The target was a response regulator receiver domain-containing protein from Rhodospirillales bacterium URHD0017.

Target sequence: MTGTRVLVVEDESLLAETLCDLMRDGGCEPVGPAATVAEALRLIEQGGIDVALLDIRLKQETSFAVAYALRQRGIPWLFLTSYAQHQLPDDLGDALLVEKPFSPPALIETVRRLAEGLPCQSSVASRT

Starting nanobody (VHH), numbered sequentially along the chain: QVQLQESGGGLVQAGDSLRLSCTTSGSIFRRYSIGWFRQAPGEEREFGASIHGNRLTFYADSVKGRFTISRDNAKNTVYLQMNSLKAEDTAVYYCAASRLILSFTEGSPDYWGQGTQVTVSS

Predicted complex (target, then binder):
């Protein structure tokens, strides 16, 4: 089966590799991981991303610019956060949030269910 | 600050359908995930269903295929359509809200309604 392609944006390398391994275990194909906004935006430009996992805080920046790029392309995402309260920009206020630490099976199921809202296989061509 | 108001409970016969509504007050409705829990007499409150955004839904195995959760953002309302009701569905049904989507299965929701009684006679 053509796997769901999941962009992983995370600057902490151990967690980034763990997320990619979890996505593979869930039958998805990880894209990246990207440690910076610039790297994530380059991957988005290449196309073929079905869903994204974004850590809100990267080393020297937030991932909000990545979220805006994904929204522009109609690609759903989850934010990963260490905070119970979040200062999201108002126009990202309805974003879906997952608190770290998280249960690996729960994250995998959430990603799979979020991706199930995508159009059929022909929609891959329409994203580009 | 999130207030949840359930409605639509009542007494029905086994095999009937019933729709519960959960209405929130205030402008923050779209930011919260909404779910339903139920509590039968003498039992702990258990997860039933949740909706996150417009299309991400989860169901407990005991209700999957019979219950459908949906959301009307214009009315700040979440619905639980309950079909093919069974006596074991008799419970107080609670609406709950959370900012964090895994709180419904991994933790505890932030806000709770007062509950609405559903009684299914056989």
């Amino acid at each position: 089966m053509t796997g769901t392609r999941v962009l992983v944006v995370e600057d902490e390398s151990l967690l980034a590799e763990t997320l990619c391994d979890l996505m593979r275990d869930g039958g998805c194909e990880p894209v990246g991981p990207a440690a910076t906004v610039a790297e994530a935006l380059r991957l988005i430009e290449q196309g073929g991303i079905d869903v994204a996992l974004l850590d809100i805080r990267l080393k020297q920046e937030t991932s909000f610019a990545v979220a805006y790029a994904l929204r522009q392309r109609g690609i759903p995402w989850l934010f990963l956060t260490s905070y119970a309260q979040h200062q999201l920009p108002d126009d990202l206020g309805d974003a879906l949030l997952v608190e770290k630490p998280f249960s690996p099976p729960a994250l995998i199921e959430t990603v799979r269910r979020l991706a199930e809202g995508l159009p059929c296989q022909s929609s891959v061509a329409s994203r580009t | 600050q999130v207030q949840l108001q359930e409605s639509g409970g009542g007494l029905v016969q086994a095999g009937d359908s019933l729709r519960l509504s959960c209405t929130t007050s205030g402008s923050i409705f779209r930011r919260y995930s909404i779910g339903w829990f139920r509590q039968a007499p003498g039992e702990e409150r258990e997860f039933g269903a949740s909706i996150h955004g417009n299309r991400l839904t989860f169901y407990a195995d005991s209700v999957k295929g019979r219950f459908t959760i949906s959301r009307d953002n214009a009315k700040n309302t979440v619905y639980l359509q309950m079909n093919s009701l069974k006596a074991e569905d008799t419970a107080v049904y609670y609406c709950a809200a959370s900012r964090l989507i895994l709180s419904f299965t991994e933790g505890s929701p932030d806000y709770w309604g007062q509950g609405t009684q559903v009684t299914v006679s056989s």

All structures and outcomes here were computed, and none was confirmed by experiment.

## Variant 1: positions 53, 54 and 108

The Gly53→Ser, Asn54→Gln and Ser108→Thr substitutions boosted predicted affinity over the starting design. In CDR2, Asn54 had made no stable contact, whereas Gln54 hydrogen-bonded to the backbone of target Asp94 and lay against target Leu96. Binder position 53 traded a faint contact with that leucine for one with the aspartate, position 108 in CDR3 stayed off the target, and the pose shifted. Glutamine's extra methylene plausibly brought its amide within reach, though its effect was not isolated. All three substitutions were carried forward as the current lead.

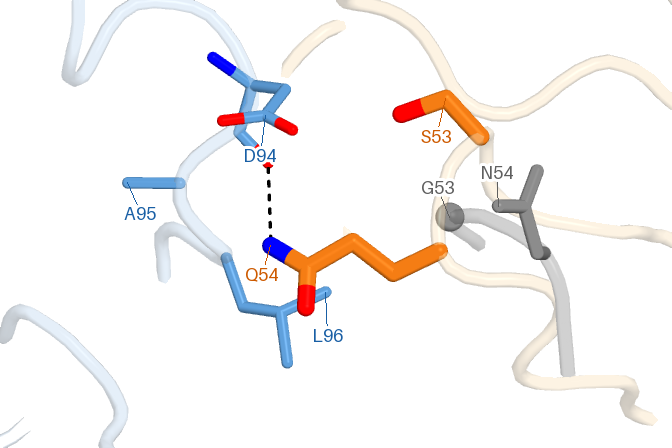
Asn54→Gln and Gly53→Ser, with old side chains in gray, new ones in orange, and target Asp94, Ala95 and Leu96 in blue. Each close-up shows one of several predicted models, with close polar atoms joined by dashes; the description keeps to bonds found in a majority of the models.

## Variant 2: positions 56 and 99

Evaluated Leu56→Tyr with Arg99→His. This binder was predicted to bind far more weakly than the current lead and was dropped. Leu56 in CDR2 had rested on target Leu96, while Arg99 in CDR3 had lain against target Leu97 and hydrogen-bonded to the backbone of target Gly93 and Ala95. The variant could not be placed reliably. Histidine may have lacked arginine's reach, or tyrosine may have crowded the leucine's site.

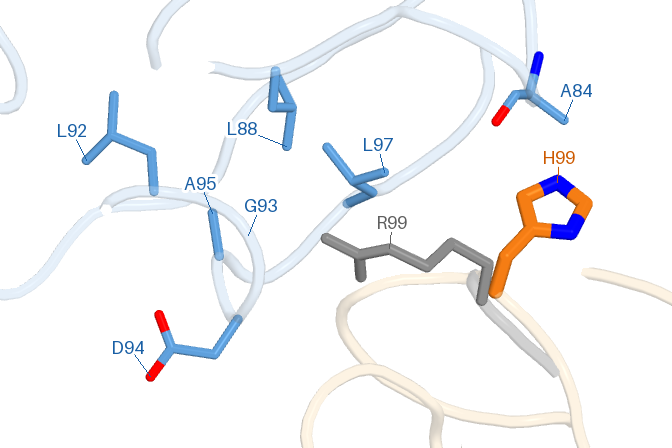
Arg99→His, overlaid on the earlier design's pose, near target Gly93, Ala95 and Leu97.

## Variant 3: positions 31 and 109

Introducing Arg31→Thr and Pro109→Ile raised predicted affinity above the current lead. Thr31 in CDR1 sat against target Gly93 as arginine had, so this contact needed no long, charged side chain. Neither residue at CDR3 position 109 engaged the target. Elsewhere, binder His52 settled against target Asp94, and binder Arg99 lost its hydrogen bond to target Ala95. The substituted residues' own contacts did not explain the gain, which may have come from loop adjustment. Both substitutions were kept.

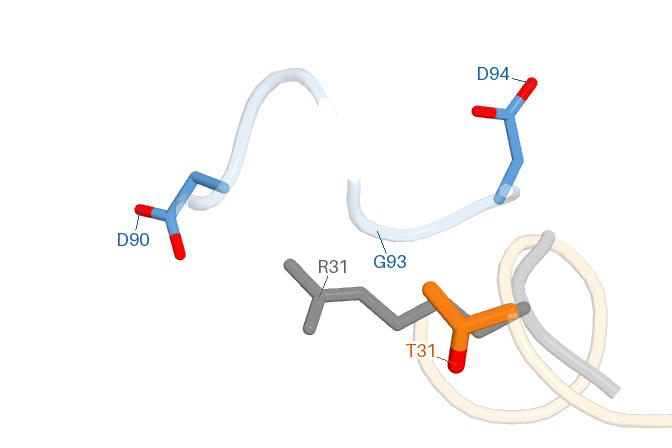
Arg31→Thr beside target Asp90, Gly93 and Asp94.

## Variant 4: positions 53 and 58

Assessed Ser53→Arg with Phe58→Ile; in the prediction, the binder fell far short of the current lead. Both CDR2 residues had made only light contact, Ser53 with target Asp94 and Phe58 with target Thr110 and Arg113. An arginine near an aspartate might have formed a salt bridge, but no dependable pose emerged. Its bulk or the loss of the aromatic ring may have disturbed the loop. Neither was kept.

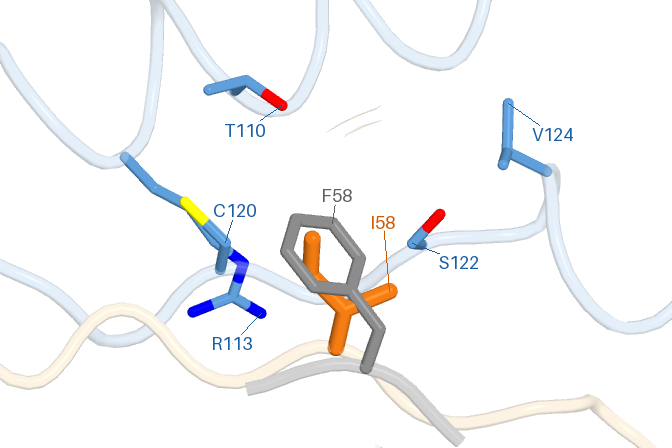
Phe58→Ile near target Thr110, Arg113 and Val124.

## Variant 5: positions 58 and 103

With Phe58→Tyr and Ser103→Leu, predicted affinity sank far below the current lead, which stood. Binder Phe58 had grazed target Thr110 and Arg113, and Ser103 in CDR3 had grazed target Glu99. The variant's placement was uncertain, and such marginal contacts did not explain so large a loss. The added hydroxyl, or a hydrophobic leucine beside a carboxylate, may have been unfavorable.

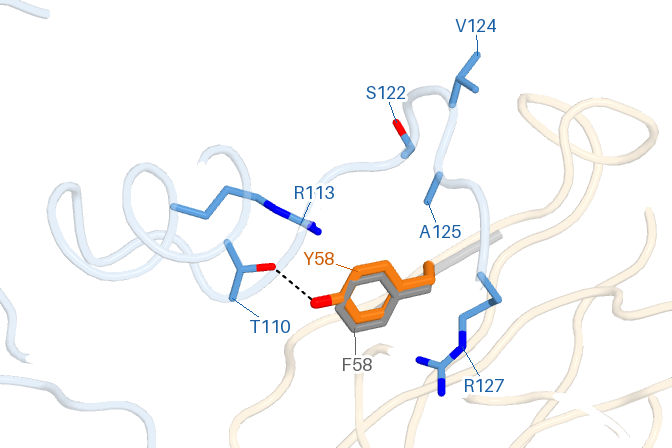
Phe58→Tyr near target Thr110, Arg113 and Val124.

## Variant 6: positions 59 and 99

The Tyr59→Val and Arg99→Asn substitutions severely compromised predicted affinity relative to the current lead and were discarded. Tyr59 in CDR2 had brushed target Val124, and binder Arg99 had lain along target Leu97. No reliable complex was modelled. Asparagine lacks the long aliphatic stem that lets arginine cover a leucine, which could account for part of the loss.

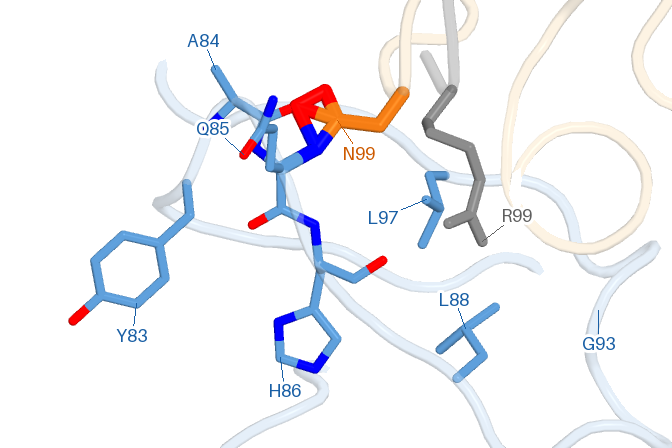
Arg99→Asn among target His86, Leu88, Gly93 and Leu97.

## Variant 7: positions 58 and 59

Evaluated Phe58→Asp with Tyr59→Ala. Computed binding was far weaker than for the current lead, and the pair was dropped. Binder Asp58 lost the light contacts with target Thr110 and Arg113. In a shifted pose, binder Ala59 sat more firmly on target Val124 than tyrosine had, binder Thr31 reached target Asp94, and binder Arg99 regained its bond to target Ala95.

However, binder His52 came off target Asp94, and hydrogen bonds were lost from binder Gln54 to that aspartate and from binder Thr57 to target Arg113. These CDR2 contacts seemed worth more than their replacements.

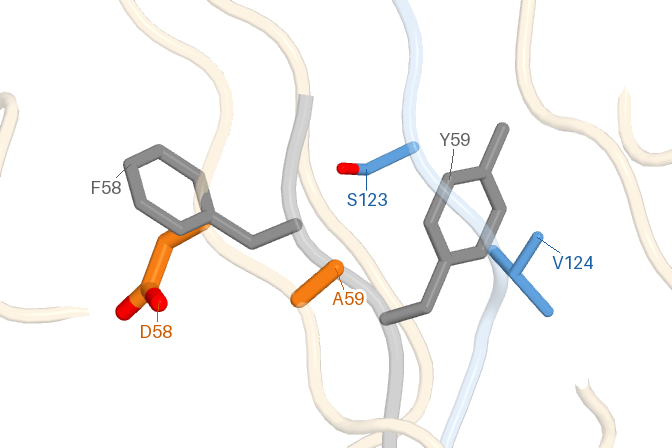
Tyr59→Ala and Phe58→Asp, with the old binder overlaid on the new pose, near target Ser123 and Val124.

## Variant 8: positions 57 and 99

Introducing Thr57→Asn and Arg99→Pro lowered predicted affinity far below the current lead, so neither was kept. Thr57 in CDR2 had hydrogen-bonded through its backbone to target Arg113, and binder Arg99 had covered target Leu97. The variant had no trustworthy pose. Proline restricts the backbone and may have distorted CDR3, while losing threonine's branching could have loosened CDR2.

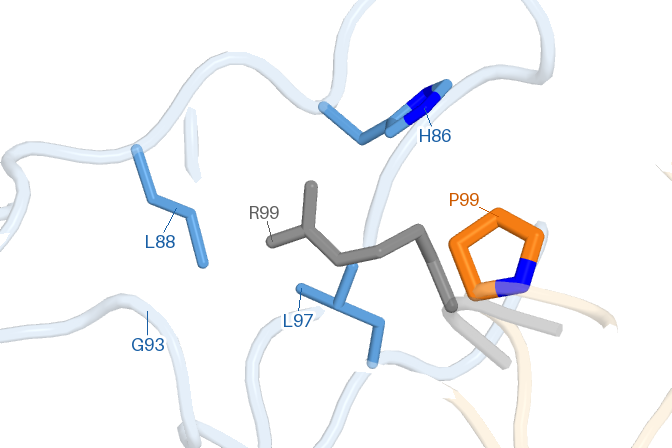
Arg99→Pro near target His86, Leu88, Gly93 and Leu97.

## Variant 9: positions 57 and 102

The Thr57→Tyr and Leu102→Tyr variant's predicted affinity fell far below the current lead, and it was set aside. Leu102 in CDR3 had nestled against target Val98 and Ala106, a hydrophobic patch where a strand meets a helix. With placement unresolved, neither that contact nor the bond from binder position 57 to target Arg113 could be followed. Tyrosine may have been too bulky at either site.

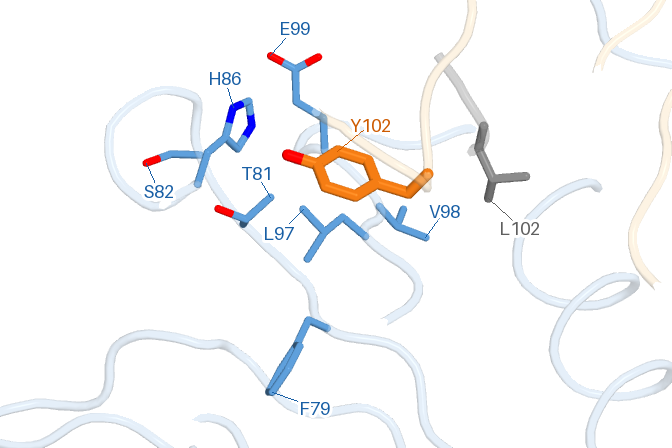
Leu102→Tyr, overlaid on the earlier design's pose, near target Leu97, Val98 and Glu99.

## Variant 10: positions 53 and 56

Assessed Ser53→Ala with Leu56→Trp; the binder was predicted to underperform the current lead by a wide margin and was dropped. Binder Ser53 had skimmed target Asp94, and binder Leu56 by now leaned on target Arg113. No binding mode was well defined. As with the earlier tyrosine, a large ring at position 56 may have fitted poorly, but loss of the serine hydroxyl could also have mattered.

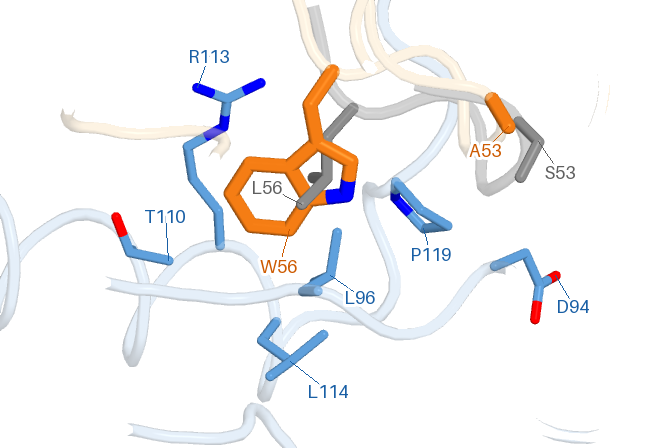
Leu56→Trp and Ser53→Ala near target Asp94, Leu96 and Arg113.

## Variant 11: positions 58 and 102

The Phe58→Leu and Leu102→Thr substitutions sharply reduced predicted affinity, leaving the current lead in place. The variant could not be positioned with confidence. Threonine is shorter and more polar than leucine and would likely cover target Val98 and Ala106 less well. The aromatic ring near target Thr110 and Arg113 went at the same time, so the costs could not be separated.

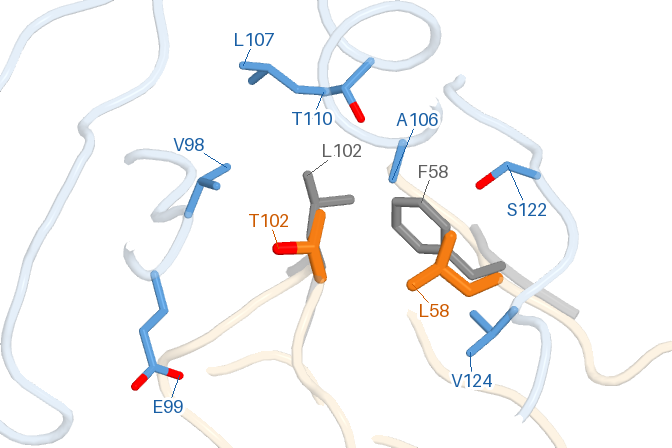
Leu102→Thr and Phe58→Leu near target Val98, Ala106 and Thr110.

## Variant 12: positions 59 and 103

Evaluated Tyr59→Lys with Ser103→Tyr. This binder was expected to bind far more weakly than the current lead and was not kept. The original residues had only brushed target Val124 and Glu99, respectively, and the variant gave no convincing pose. The contacts left the size of the loss unexplained.

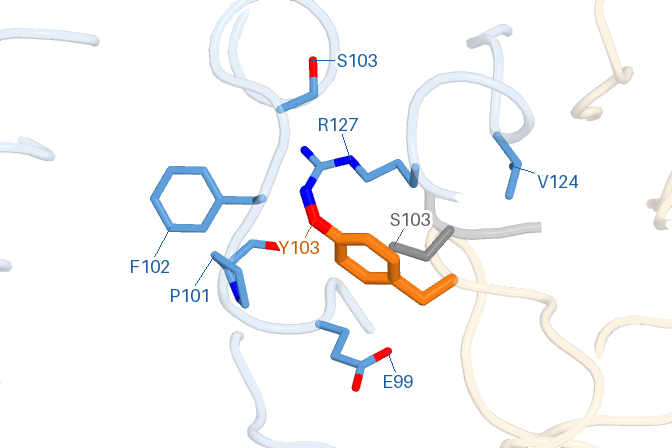
Binder Ser103→Tyr near target Glu99, Pro101 and Phe102.

## Variant 13: positions 31 and 59

Introducing Thr31→Ile and Tyr59→Val lowered modelled affinity greatly, and the current lead stood. Binder Ile31 still sat against target Gly93, binder Val59 lost tyrosine's faint contact with target Val124, and the pose moved. These small changes explained little. Every variant replacing Tyr59 had fared poorly, hinting at a role in supporting CDR2, although each carried a second substitution.

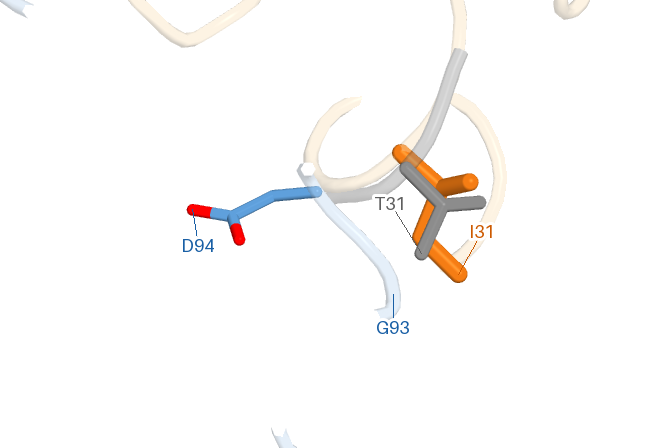
Thr31→Ile beside target Gly93 and Asp94.

## Variant 14: positions 54 and 102

Assessed Gln54→Asn with Leu102→Gly; the binder trailed the current lead by far in predicted affinity and was discarded. Its orientation on the target was unclear. The shorter amide may have fallen short of target Asp94 and Leu96, as in the starting design, and glycine left no side chain to cover target Val98 and Ala106.

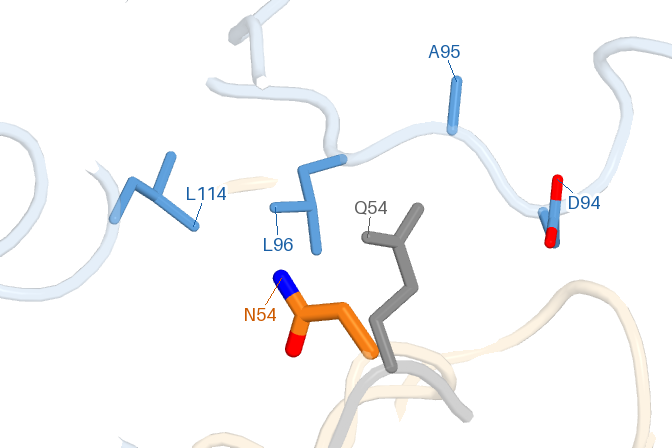
Gln54→Asn, overlaid on the earlier design's pose, near target Asp94, Leu96 and Leu114.

## Variant 15: positions 53, 54 and 100

With Ser53→Gly, Gln54→Arg and Leu100→Ala, predicted affinity dropped far below the current lead, and none was retained. Leu100 in CDR3 had lain against target His86, Leu97 and Glu99, a surface alanine could hardly span. No reliable pose was obtained. Arginine may also have failed to reproduce glutamine's bond to target Asp94, and glycine may have made the neighboring CDR2 backbone too flexible.

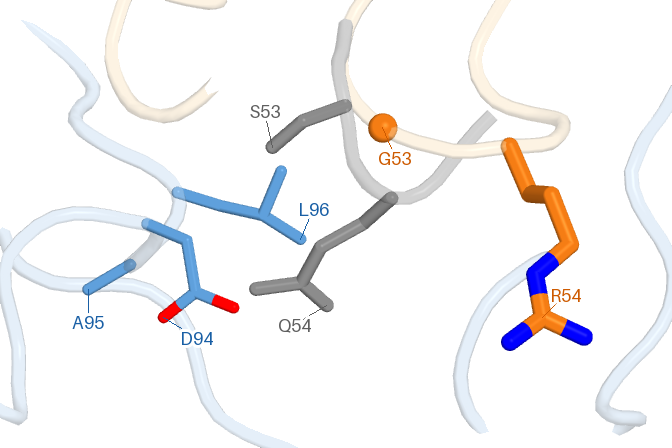
Gln54→Arg and Ser53→Gly, overlaid on the earlier design's pose, beside target Asp94, Ala95 and Leu96.

## Variant 16: positions 30 and 57

The Arg30→His and Thr57→Glu substitutions compromised predicted affinity relative to the current lead, though less than the preceding losses, and were dropped. Arg30 in CDR1 had grazed target Asp90 and Asp94, while histidine reached only the latter. Binder Glu57 kept the hydrogen bond to target Arg113, as a backbone interaction can. Less positive charge near the aspartates was one possible cost.

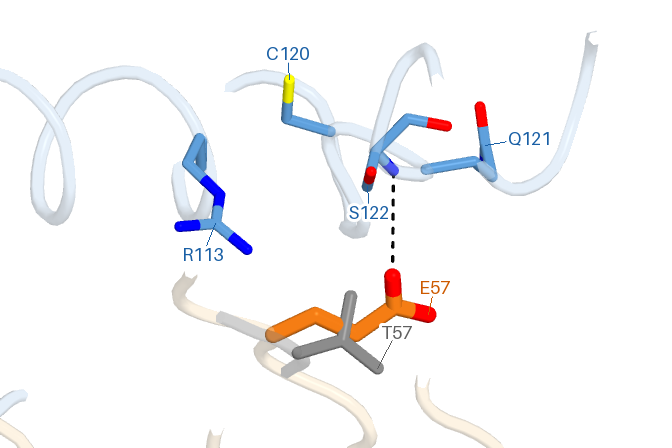
Thr57→Glu near target Arg113, Cys120, Gln121 and Ser122.

## Variant 17: positions 55 and 104

Evaluated Arg55→Gly with Phe104→Trp. This binder was predicted to bind more strongly than the current lead and replaced it. Neither position 55 in CDR2 nor 104 in CDR3 held a lasting target contact before or after, but binder His52 gained a hydrogen bond to the backbone of target Ala95. The benefit therefore appeared indirect: glycine may have eased the CDR2 turn, or tryptophan may have steadied CDR3.

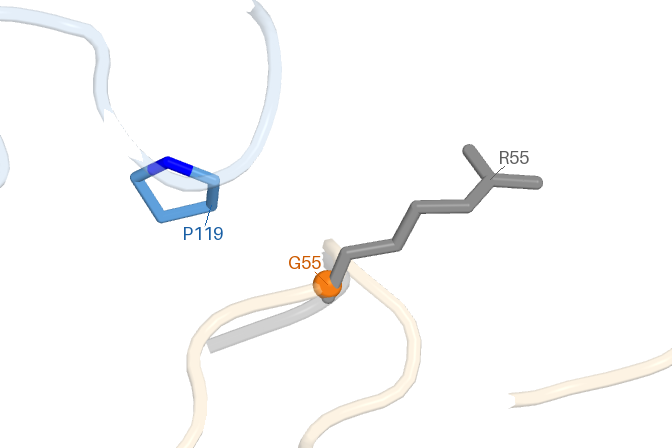
Arg55→Gly near target Pro119.

## Variant 18: positions 54 and 100

Introducing Gln54→Asn and Leu100→Ser lowered predicted affinity far below the current lead, and neither was kept. Binder Asn54 lost the bond to target Asp94 and only skimmed target Leu96 and Leu114. Binder Leu100 had covered target Tyr83, Leu97 and Glu99, whereas serine just brushed the last two. The pose shifted, binder Leu56 met target Leu96, and binder His52 lost its bond to target Ala95. Both shorter side chains apparently gave up useful contact, in unknown shares.

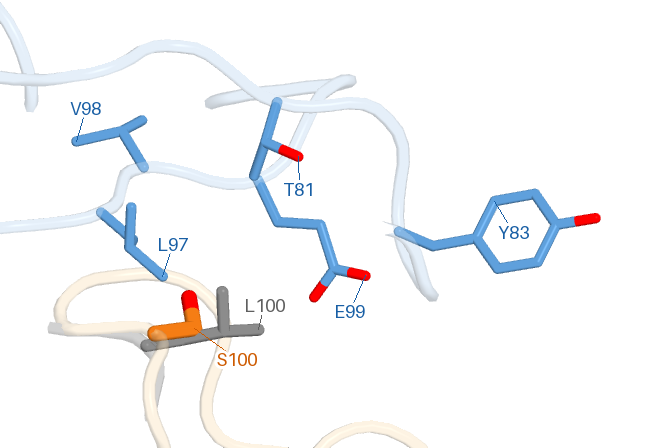
Leu100→Ser near target Tyr83, Leu97 and Glu99.

## Final design

Variant 17 was the best overall, with a confidently modelled interface and far better predicted binding than the start. It carried Arg31→Thr, Gly53→Ser, Asn54→Gln, Arg55→Gly, Phe104→Trp, Ser108→Thr and Pro109→Ile.

Final sequence: QVQLQESGGGLVQAGDSLRLSCTTSGSIFRTYSIGWFRQAPGEEREFGASIHSQGLTFYADSVKGRFTISRDNAKNTVYLQMNSLKAEDTAVYYCAASRLILSWTEGTIDYWGQGTQVTVSS

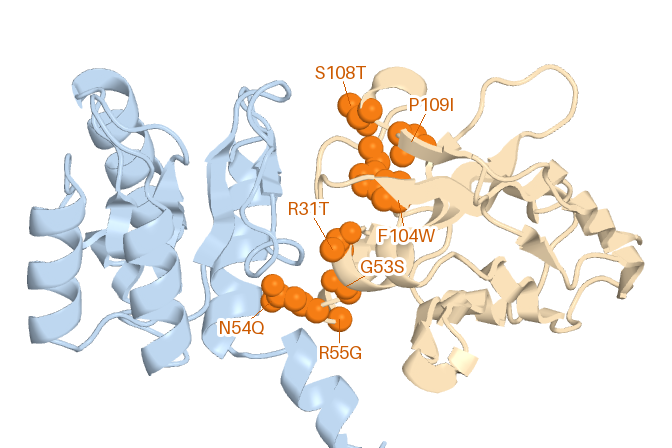
The final complex, with the target in pale blue, the binder in pale orange, and side chains that differ from the start as orange spheres.

## What the target wants from a binder

The predictions favored an aliphatic CDR3 stretch along the target strand from Leu97 to Glu99. Binder Leu100 covered target Tyr83, Leu97 and Glu99, and binder Leu102 covered target Val98 and Ala106. Between them Ile101, never varied, paired backbone to backbone with target Leu97 and lay against target Leu96 and Val98. Binder Asp110 added a hydrogen bond to target Tyr83.

In CDR2, they favored polar side chains able to reach the target loop's backbone: His52 bonded to target Asp94 and Ala95, and Gln54 to target Asp94, with both resting on target Leu96. Binder Leu56 and the Thr57 backbone held target Arg113, and a small threonine at binder position 31 sufficed against target Gly93.

Disfavored variants shortened Leu100, made Leu102 smaller or aromatic, put a large ring at position 56, or exchanged Gln54 for asparagine or arginine. Variants replacing binder Ser53, Thr57, Phe58, Tyr59, Arg99 or Ser103 also lost ground, so even light contact did not mark a position as free to change. Since substitutions always came in groups, each single-residue preference remained an inference.